Client: The target is the proteinase inhibitor I42 chagasin domain-containing protein from Peteryoungia ipomoeae: MPLEPEGNFLKTVLVTDADDETLITADLGDVLLVELEENPTTGYRWELTEKGDLPLVTSGFTPPADTAPGAGGLRRFSFDADTAVEHRLIFRLQRAWERPDQFIKSFKVIVRVRDN

The starting binder is a nanobody, numbered sequentially along its chain: QVQLVESGGGSVQAGGSLRLSCVASGDVSSIDRMGWFRQAPGKEREGVAALLRSSGITYYADSVKGRFTVSLDNAKNTVYLQMNSLKPEDTALYYCAAKDGGRGVSIKPRNYDYWGQGTQVTVSA

Backbone model:
Amino acid sequence: MPLEPEGNFLKTVLVTDADDETLITADLGDVLLVELEENPTTGYRWELTEKGDLPLVTSGFTPPADTAPGAGGLRRFSFDADTAVEHRLIFRLQRAWERPDQFIKSFKVIVRVRDN
Amino acid sequence: QVQLVESGGGSVQAGGSLRLSCVASGDVSSIDRMGWFRQAPGKEREGVAALLRSSGITYYADSVKGRFTVSLDNAKNTVYLQMNSLKPEDTALYYCAAKDGGRGVSIKPRNYDYWGQGTQVTVSA
């Protein structure tokens, strides 16, 4: 069994498309895992445009388990919740060869990190 | 089905106070996110304040921080909006809203499933 902090367990907070335009909470020491649907055959990629003070640890793409034609996958971003403030995360779905302001979709979430 | 009924609206001079109530009824056991919205004539509906029933976490629009307080009476399935230091700019039709399930708070209308009929707040200069 892992050692546990007083009053809290360290956990992964999964953030998905359904959390768009919300404020969610996490505890100090949590890992934030943002998973956004993406179909890379379109040339559009989710790009992180604002992260506040959250350190981005890793990012990557997970293809669909099903190989059906046209199936999308998940673009993933992992952050450490290491500062007990509110952080604003903004992502834009855009093409690398186009200007950043030509994005077609945005994803925004506020993460309030608590020191419990 | 969930029904939301607002009350407590009225007319008040600038600097005054009002308390709005929203009573939730019906199948309320799965409702966690609740919020207050407002709409002035010719403007888009905007979020004012929101809370989670389970945790008591709140969130406020910048325009109302320090003046408005959202609170909850779970025993009565009632959410309140205490509005202090009212300004003419606060004049609007105020709506209570709720979401079945979900997590976190939101001040965006698209993140809510149920809506009340609204209660009018008018603040004169």

Consultant: Structures and binding effects here are all computational predictions, with no experimental measurement behind them.

Client: Is the I57L/Y59H variant predicted to bind more tightly than the starting design?

Consultant: No, predicted binding is essentially unchanged. In CDR2, Leu57 keeps isoleucine's contact with target Thr25 and adds target Leu23. The smaller His59 still touches Leu23 but loses tyrosine's packing against target Ile110. Gain and loss may cancel, and the starting sequence remains the working design.

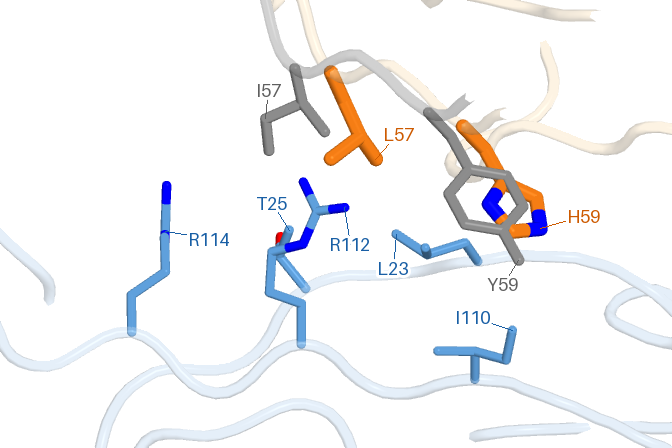
I57L/Y59H near target Leu23, Thr25, Ile110, Arg112 and Arg114, with old side chains gray, new ones orange and target residues blue. These views use one predicted model apiece and draw its polar contacts as dashes; only those that persist from model to model count as bonds in the text.

Client: Assess whether G102V damages binding.

Consultant: It doesn't; modelled binding is stable. Neither glycine nor valine at this CDR3 position makes lasting contact with the target, and the substitution is not kept.

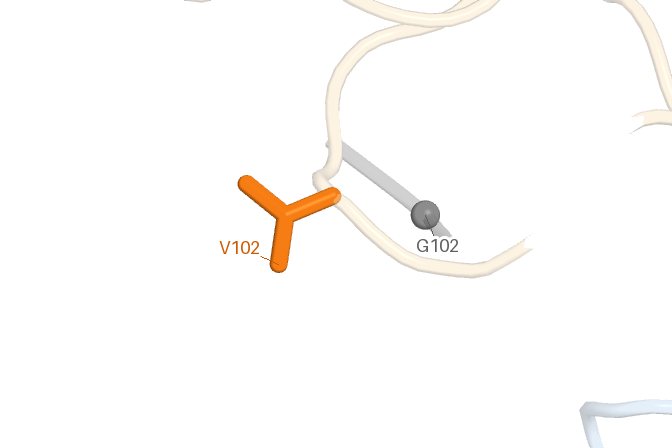
G102V, with the old binder laid onto the new pose and no target residue close enough to draw.

Client: Up, down or flat: binding after I57S/V105L?

Consultant: Down, by prediction, so the working design stands. Ile57 rests against target Thr25, while Val105 in CDR3 packs against target Leu23 and forms a backbone-to-backbone hydrogen bond with it. The variant has no reliable pose, so its contacts cannot explain the drop.

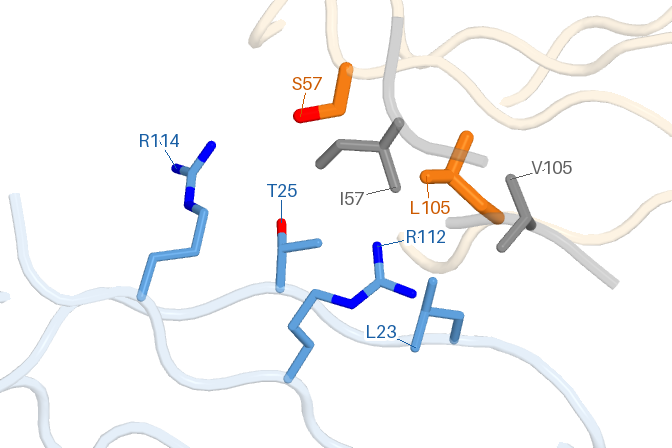
I57S/V105L near target Leu23, Thr25, Arg112 and Arg114.

Client: Does R33T/S106G tighten binding?

Consultant: No; predicted binding is far weaker, and the complex is too uncertain to interpret. Arg33 in CDR1 only grazes target Thr22. Ser106 in CDR3 packs against that threonine and hydrogen-bonds to the backbone of target Glu21. Glycine has no hydroxyl and could loosen the loop, but either substitution may be responsible.

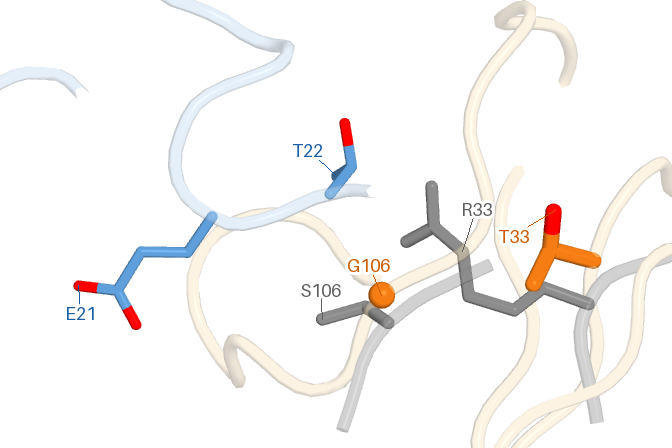
R33T/S106G near target Glu21 and Thr22.

Client: Does K108Y harm binding?

Consultant: It doesn't; predicted binding improves, and this becomes the working design. Both lysine and tyrosine at this CDR3 position lie against target Glu21. A broad, rigid ring plausibly covers the glutamate's carbon chain better than a flexible lysine does.

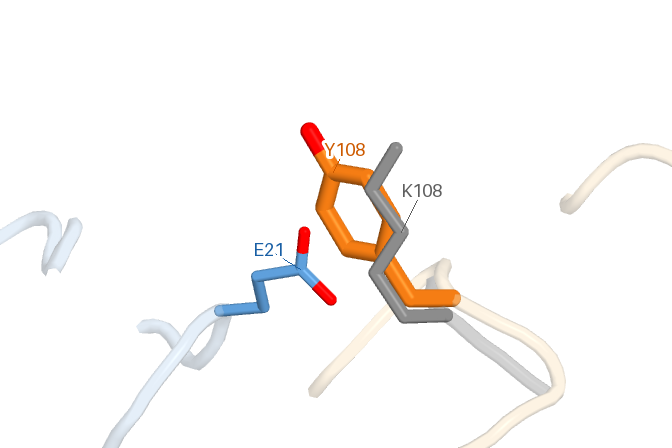
K108Y beside target Glu21.

Client: Up, down or flat after R103Y/Y108T?

Consultant: Down in the prediction, and the binder sits differently. Arg103 in CDR3 forms a salt bridge with target Asp19, hydrogen-bonds to the target's Leu14 backbone and packs against its Ile24. Tyr103 instead meets target Thr12 and Leu33, while Thr108 trades the Glu21 contact for a hydrogen bond to Asp19. Losing the arginine's anchoring may allow the shift, though both positions change together.

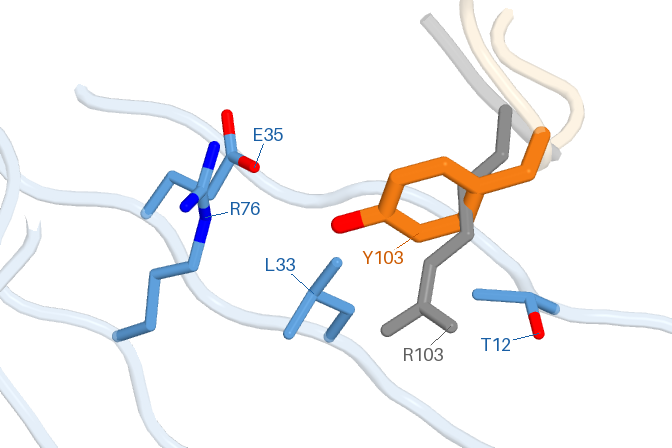
R103Y near target Thr12, Leu33, Glu35 and Arg76, with the old binder laid onto the new pose.

Client: Does Y108A/N111D bind more tightly than the working design?

Consultant: No; it is expected to bind far more weakly, and no dependable pose emerges. Alanine removes the ring from target Glu21. Asn111 in CDR3 hydrogen-bonds to the backbone of target Asp20 and Glu21, and aspartate would bring negative charge to that acidic loop. Either could hurt.

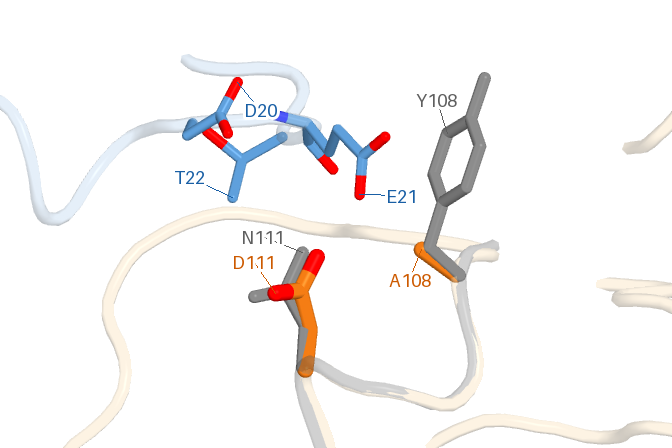
Y108A/N111D near target Asp20, Glu21 and Thr22, with the variant laid onto the earlier pose.

Client: Assess whether S55D/N111K damages binding.

Consultant: It doesn't; computed binding improves, and both substitutions enter the working design. Position 55 in CDR2 has no steady target contact before or after. Lys111 hydrogen-bonds to the backbone of target Ala18 and Asp20, where asparagine reaches Asp20 and Glu21. Its length and positive charge seem suited to this acidic stretch, though its share of the gain is not isolated.

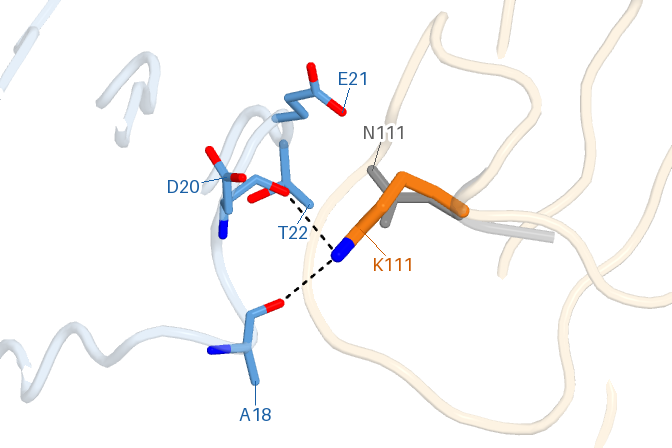
N111K near target Ala18, Asp20, Glu21 and Thr22.

Client: Which way does binding go with Y59K/R103L?

Consultant: Sharply down, as predicted, with no trustworthy placement of the binder. Lysine puts a charge where Tyr59 covers the hydrophobic target Leu23 and Ile110. Leucine cannot reproduce Arg103's salt bridge to target Asp19 or its hydrogen bond to target Leu14. Both are plausible causes.

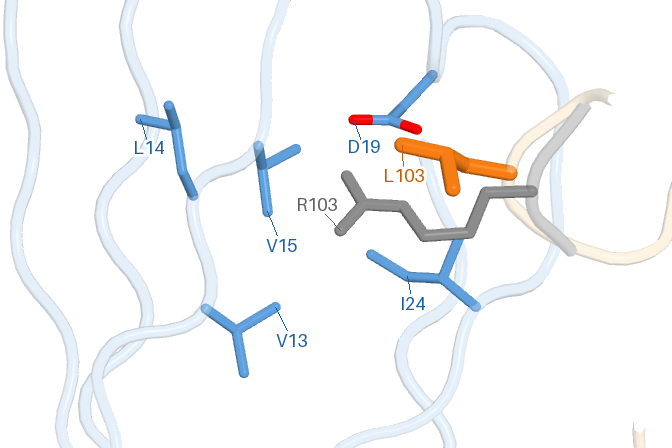
R103L near target Val13, Leu14, Val15, Asp19 and Ile24, with the variant laid onto the earlier pose.

Client: Does R33E make binding tighter?

Consultant: No; modelled binding is far weaker. Arg33's slight touch on target Thr22 disappears, and the binder's Tyr108 loses a contact with the target's Lys108. These small losses hardly explain so large a drop. Reversing the charge near the target's acidic loop may cause repulsion, or the arginine may help support CDR3.

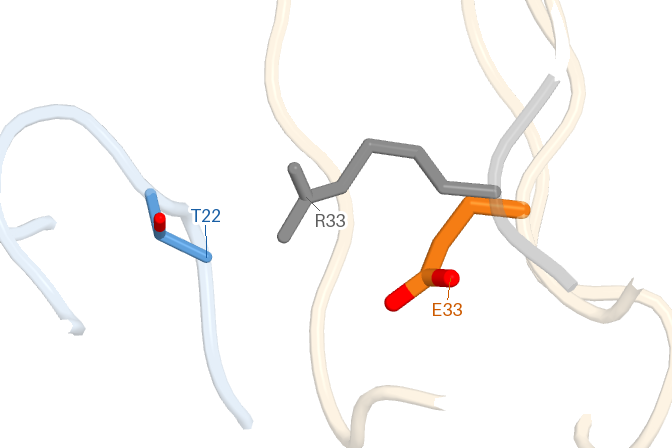
R33E near target Thr22.

Client: Is R33K/G104D damaging?

Consultant: It is; predicted binding suffers badly, and the pose is unresolved. Lysine preserves the charge at position 33, though not arginine's shape. Gly104 in CDR3 just brushes target Leu23 and Ile24, so aspartate may crowd that spot while adding negative charge near target Asp19. The two effects cannot be separated.

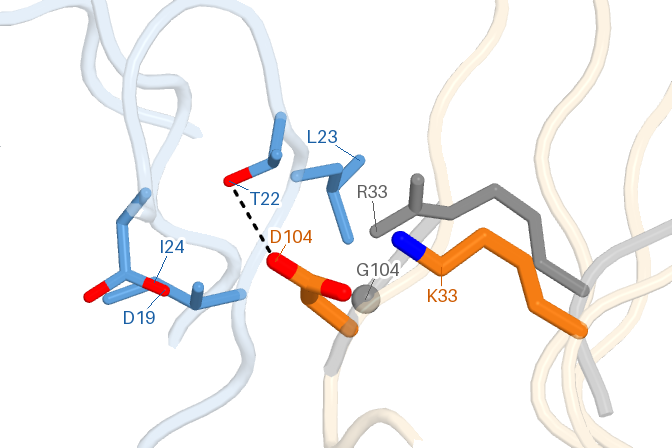
R33K/G104D near target Asp19, Thr22, Leu23 and Ile24.

Client: Up, down or flat for I57S/V105L on the present working design?

Consultant: Up, by prediction, and both are carried forward. Ser57 gives up target Thr25 and only skims target Arg112. Leu105 keeps the backbone hydrogen bond and packing with target Leu23, while the binder's Arg103 loses its contact with target Ile24. These contacts don't explain the gain. The same pair lowers predicted binding in the starting design, so its effect appears to depend on the substitutions adopted since.

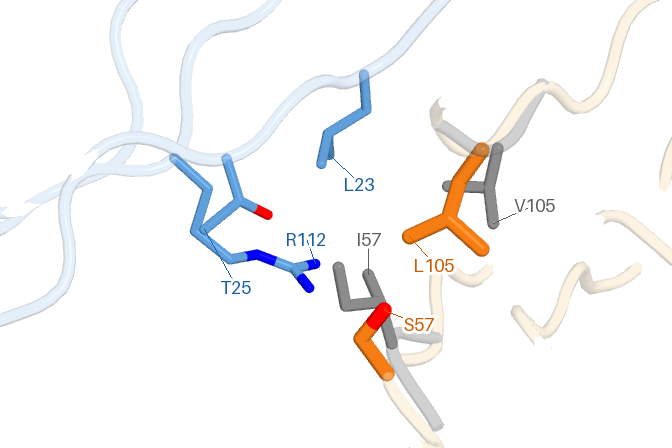
I57S/V105L near target Leu23, Thr25 and Arg112.

Client: Does the S57G/G104S variant bind more tightly?

Consultant: No; predicted binding is much weaker. Gly57 loses the faint contact with target Arg112. Ser104 presses on target Thr22, whereas glycine lies lightly by target Leu23 and Ile24. A side chain here may disturb the loop's fit, although extra flexibility at position 57 could also contribute.

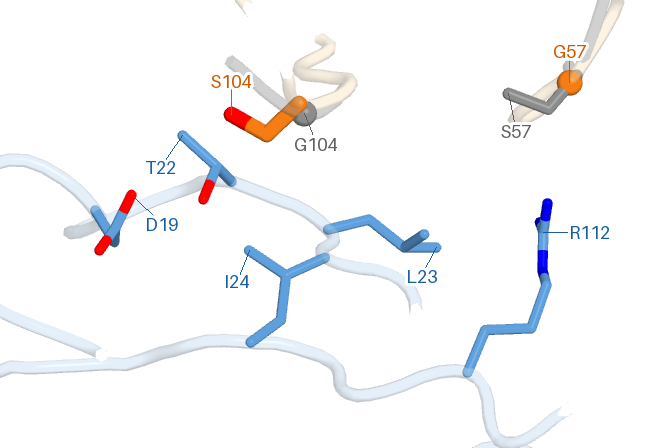
S57G/G104S near target Asp19, Thr22, Leu23, Ile24 and Arg112.

Client: Assess whether Y59W/Y108K damages binding.

Consultant: It does; computed binding suffers. Trp59 covers target Leu23 and Ile110 as tyrosine does. Lys108 keeps the packing against target Glu21 and adds a salt bridge, and the binder's Arg110 also comes to rest against Glu21. The added contacts evidently don't make up for whatever the pair costs.

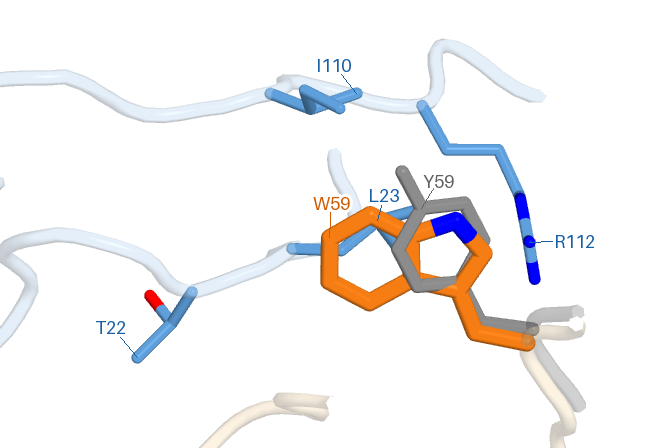
Y59W near target Thr22, Leu23, Ile110 and Arg112.

Client: Up, down or flat with L105V/Y108R?

Consultant: Far down in the prediction. Val105 retains both of leucine's interactions with target Leu23. Arg108 lies against target Glu21, as tyrosine does, and forms a salt bridge with it, but the binder's Tyr59 loses target Ile110. Again, a charge pair at 108 accompanies a poorer result, though valine may share the blame.

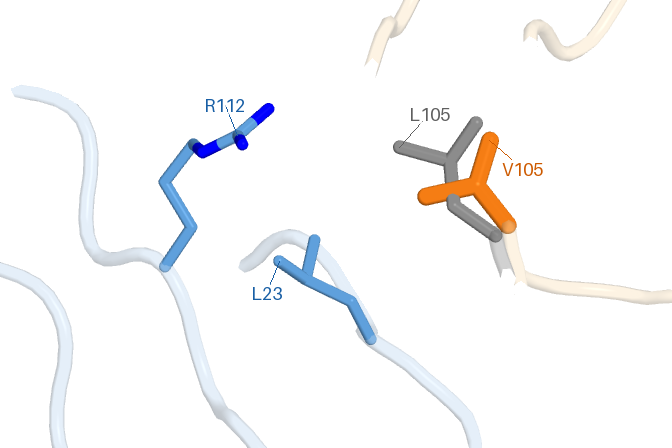
L105V near target Leu23 and Arg112.

Client: Does G104A/Y108K bind more tightly than the working design?

Consultant: No; expected binding is far weaker. Like serine, Ala104 meets target Thr22 instead of skimming target Leu23 and Ile24. Lys108 again adds a salt bridge to the packing on target Glu21. Crowding at 104, loss of the ring, or both could be responsible.

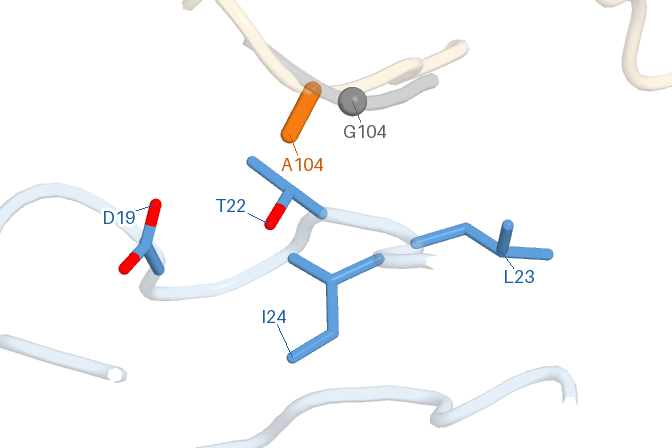
G104A near target Asp19, Thr22, Leu23 and Ile24.

Client: Does Y108K alone damage binding?

Consultant: It does; predicted binding suffers greatly. Lysine still lies against target Glu21, here without a salt bridge, and the binder's Tyr59 loses target Ile110. This suggests that Tyr108 helps seat the wider interface. Its loss could also account for the drops in the paired variants containing Y108K.

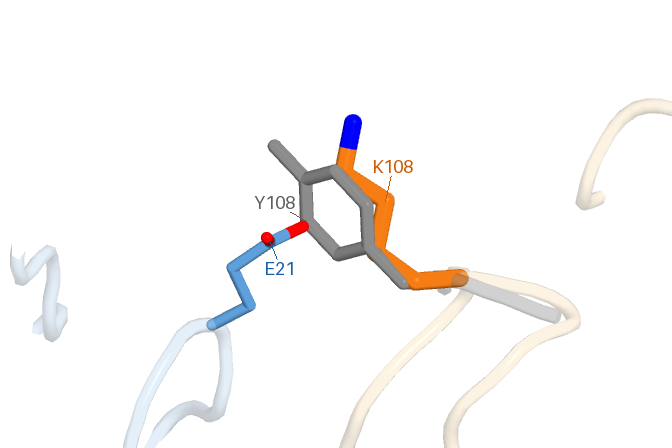
Y108K beside target Glu21.

Client: Which design is best overall?

Consultant: The one carrying S55D/I57S/V105L/K108Y/N111K. It is predicted to bind far better than the start, with moderate confidence in the interface: QVQLVESGGGSVQAGGSLRLSCVASGDVSSIDRMGWFRQAPGKEREGVAALLRSDGSTYYADSVKGRFTVSLDNAKNTVYLQMNSLKPEDTALYYCAAKDGGRGLSIYPRKYDYWGQGTQVTVSA

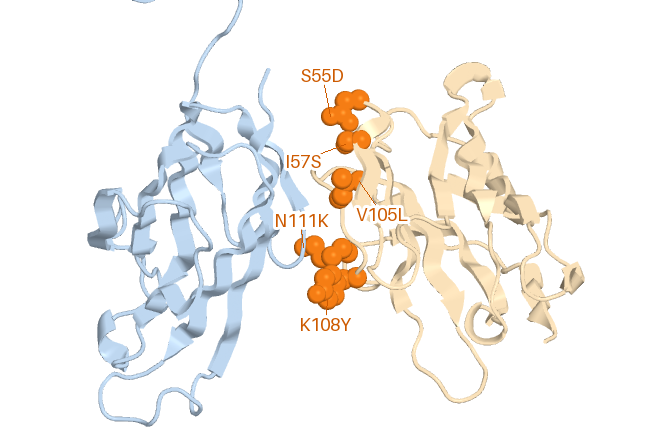
The whole final complex, with the target pale blue, the binder pale orange and side chains that differ from the start as orange spheres.

Client: What does this target want from a binder?

Consultant: The predictions favor positive and polar CDR3 side chains around the target's acidic stretch. Arg103 pairs with target Asp19 and bonds to its Leu14 backbone, and Arg110 pairs with target Asp20 and Glu21. Lys111 reaches the target backbone at Ala18 and Asp20, and Ser106 at Glu21. Position 108 is the exception, preferring tyrosine against target Glu21 even though a basic residue can form a salt bridge there.

Beside this, the target's strands take hydrophobic packing and backbone bonds. Leu105 supplies both at target Leu23, the aromatic Tyr59 covers target Leu23 and Ile110, and the binder's Thr58 makes a backbone hydrogen bond with target Arg112.

The predictions argue most directly against glutamate at 33 and lysine at 108, each costly on its own. They also caution against replacing Gly104, Arg103 or Ser106, or putting aspartate at 111, though that evidence comes only from paired substitutions.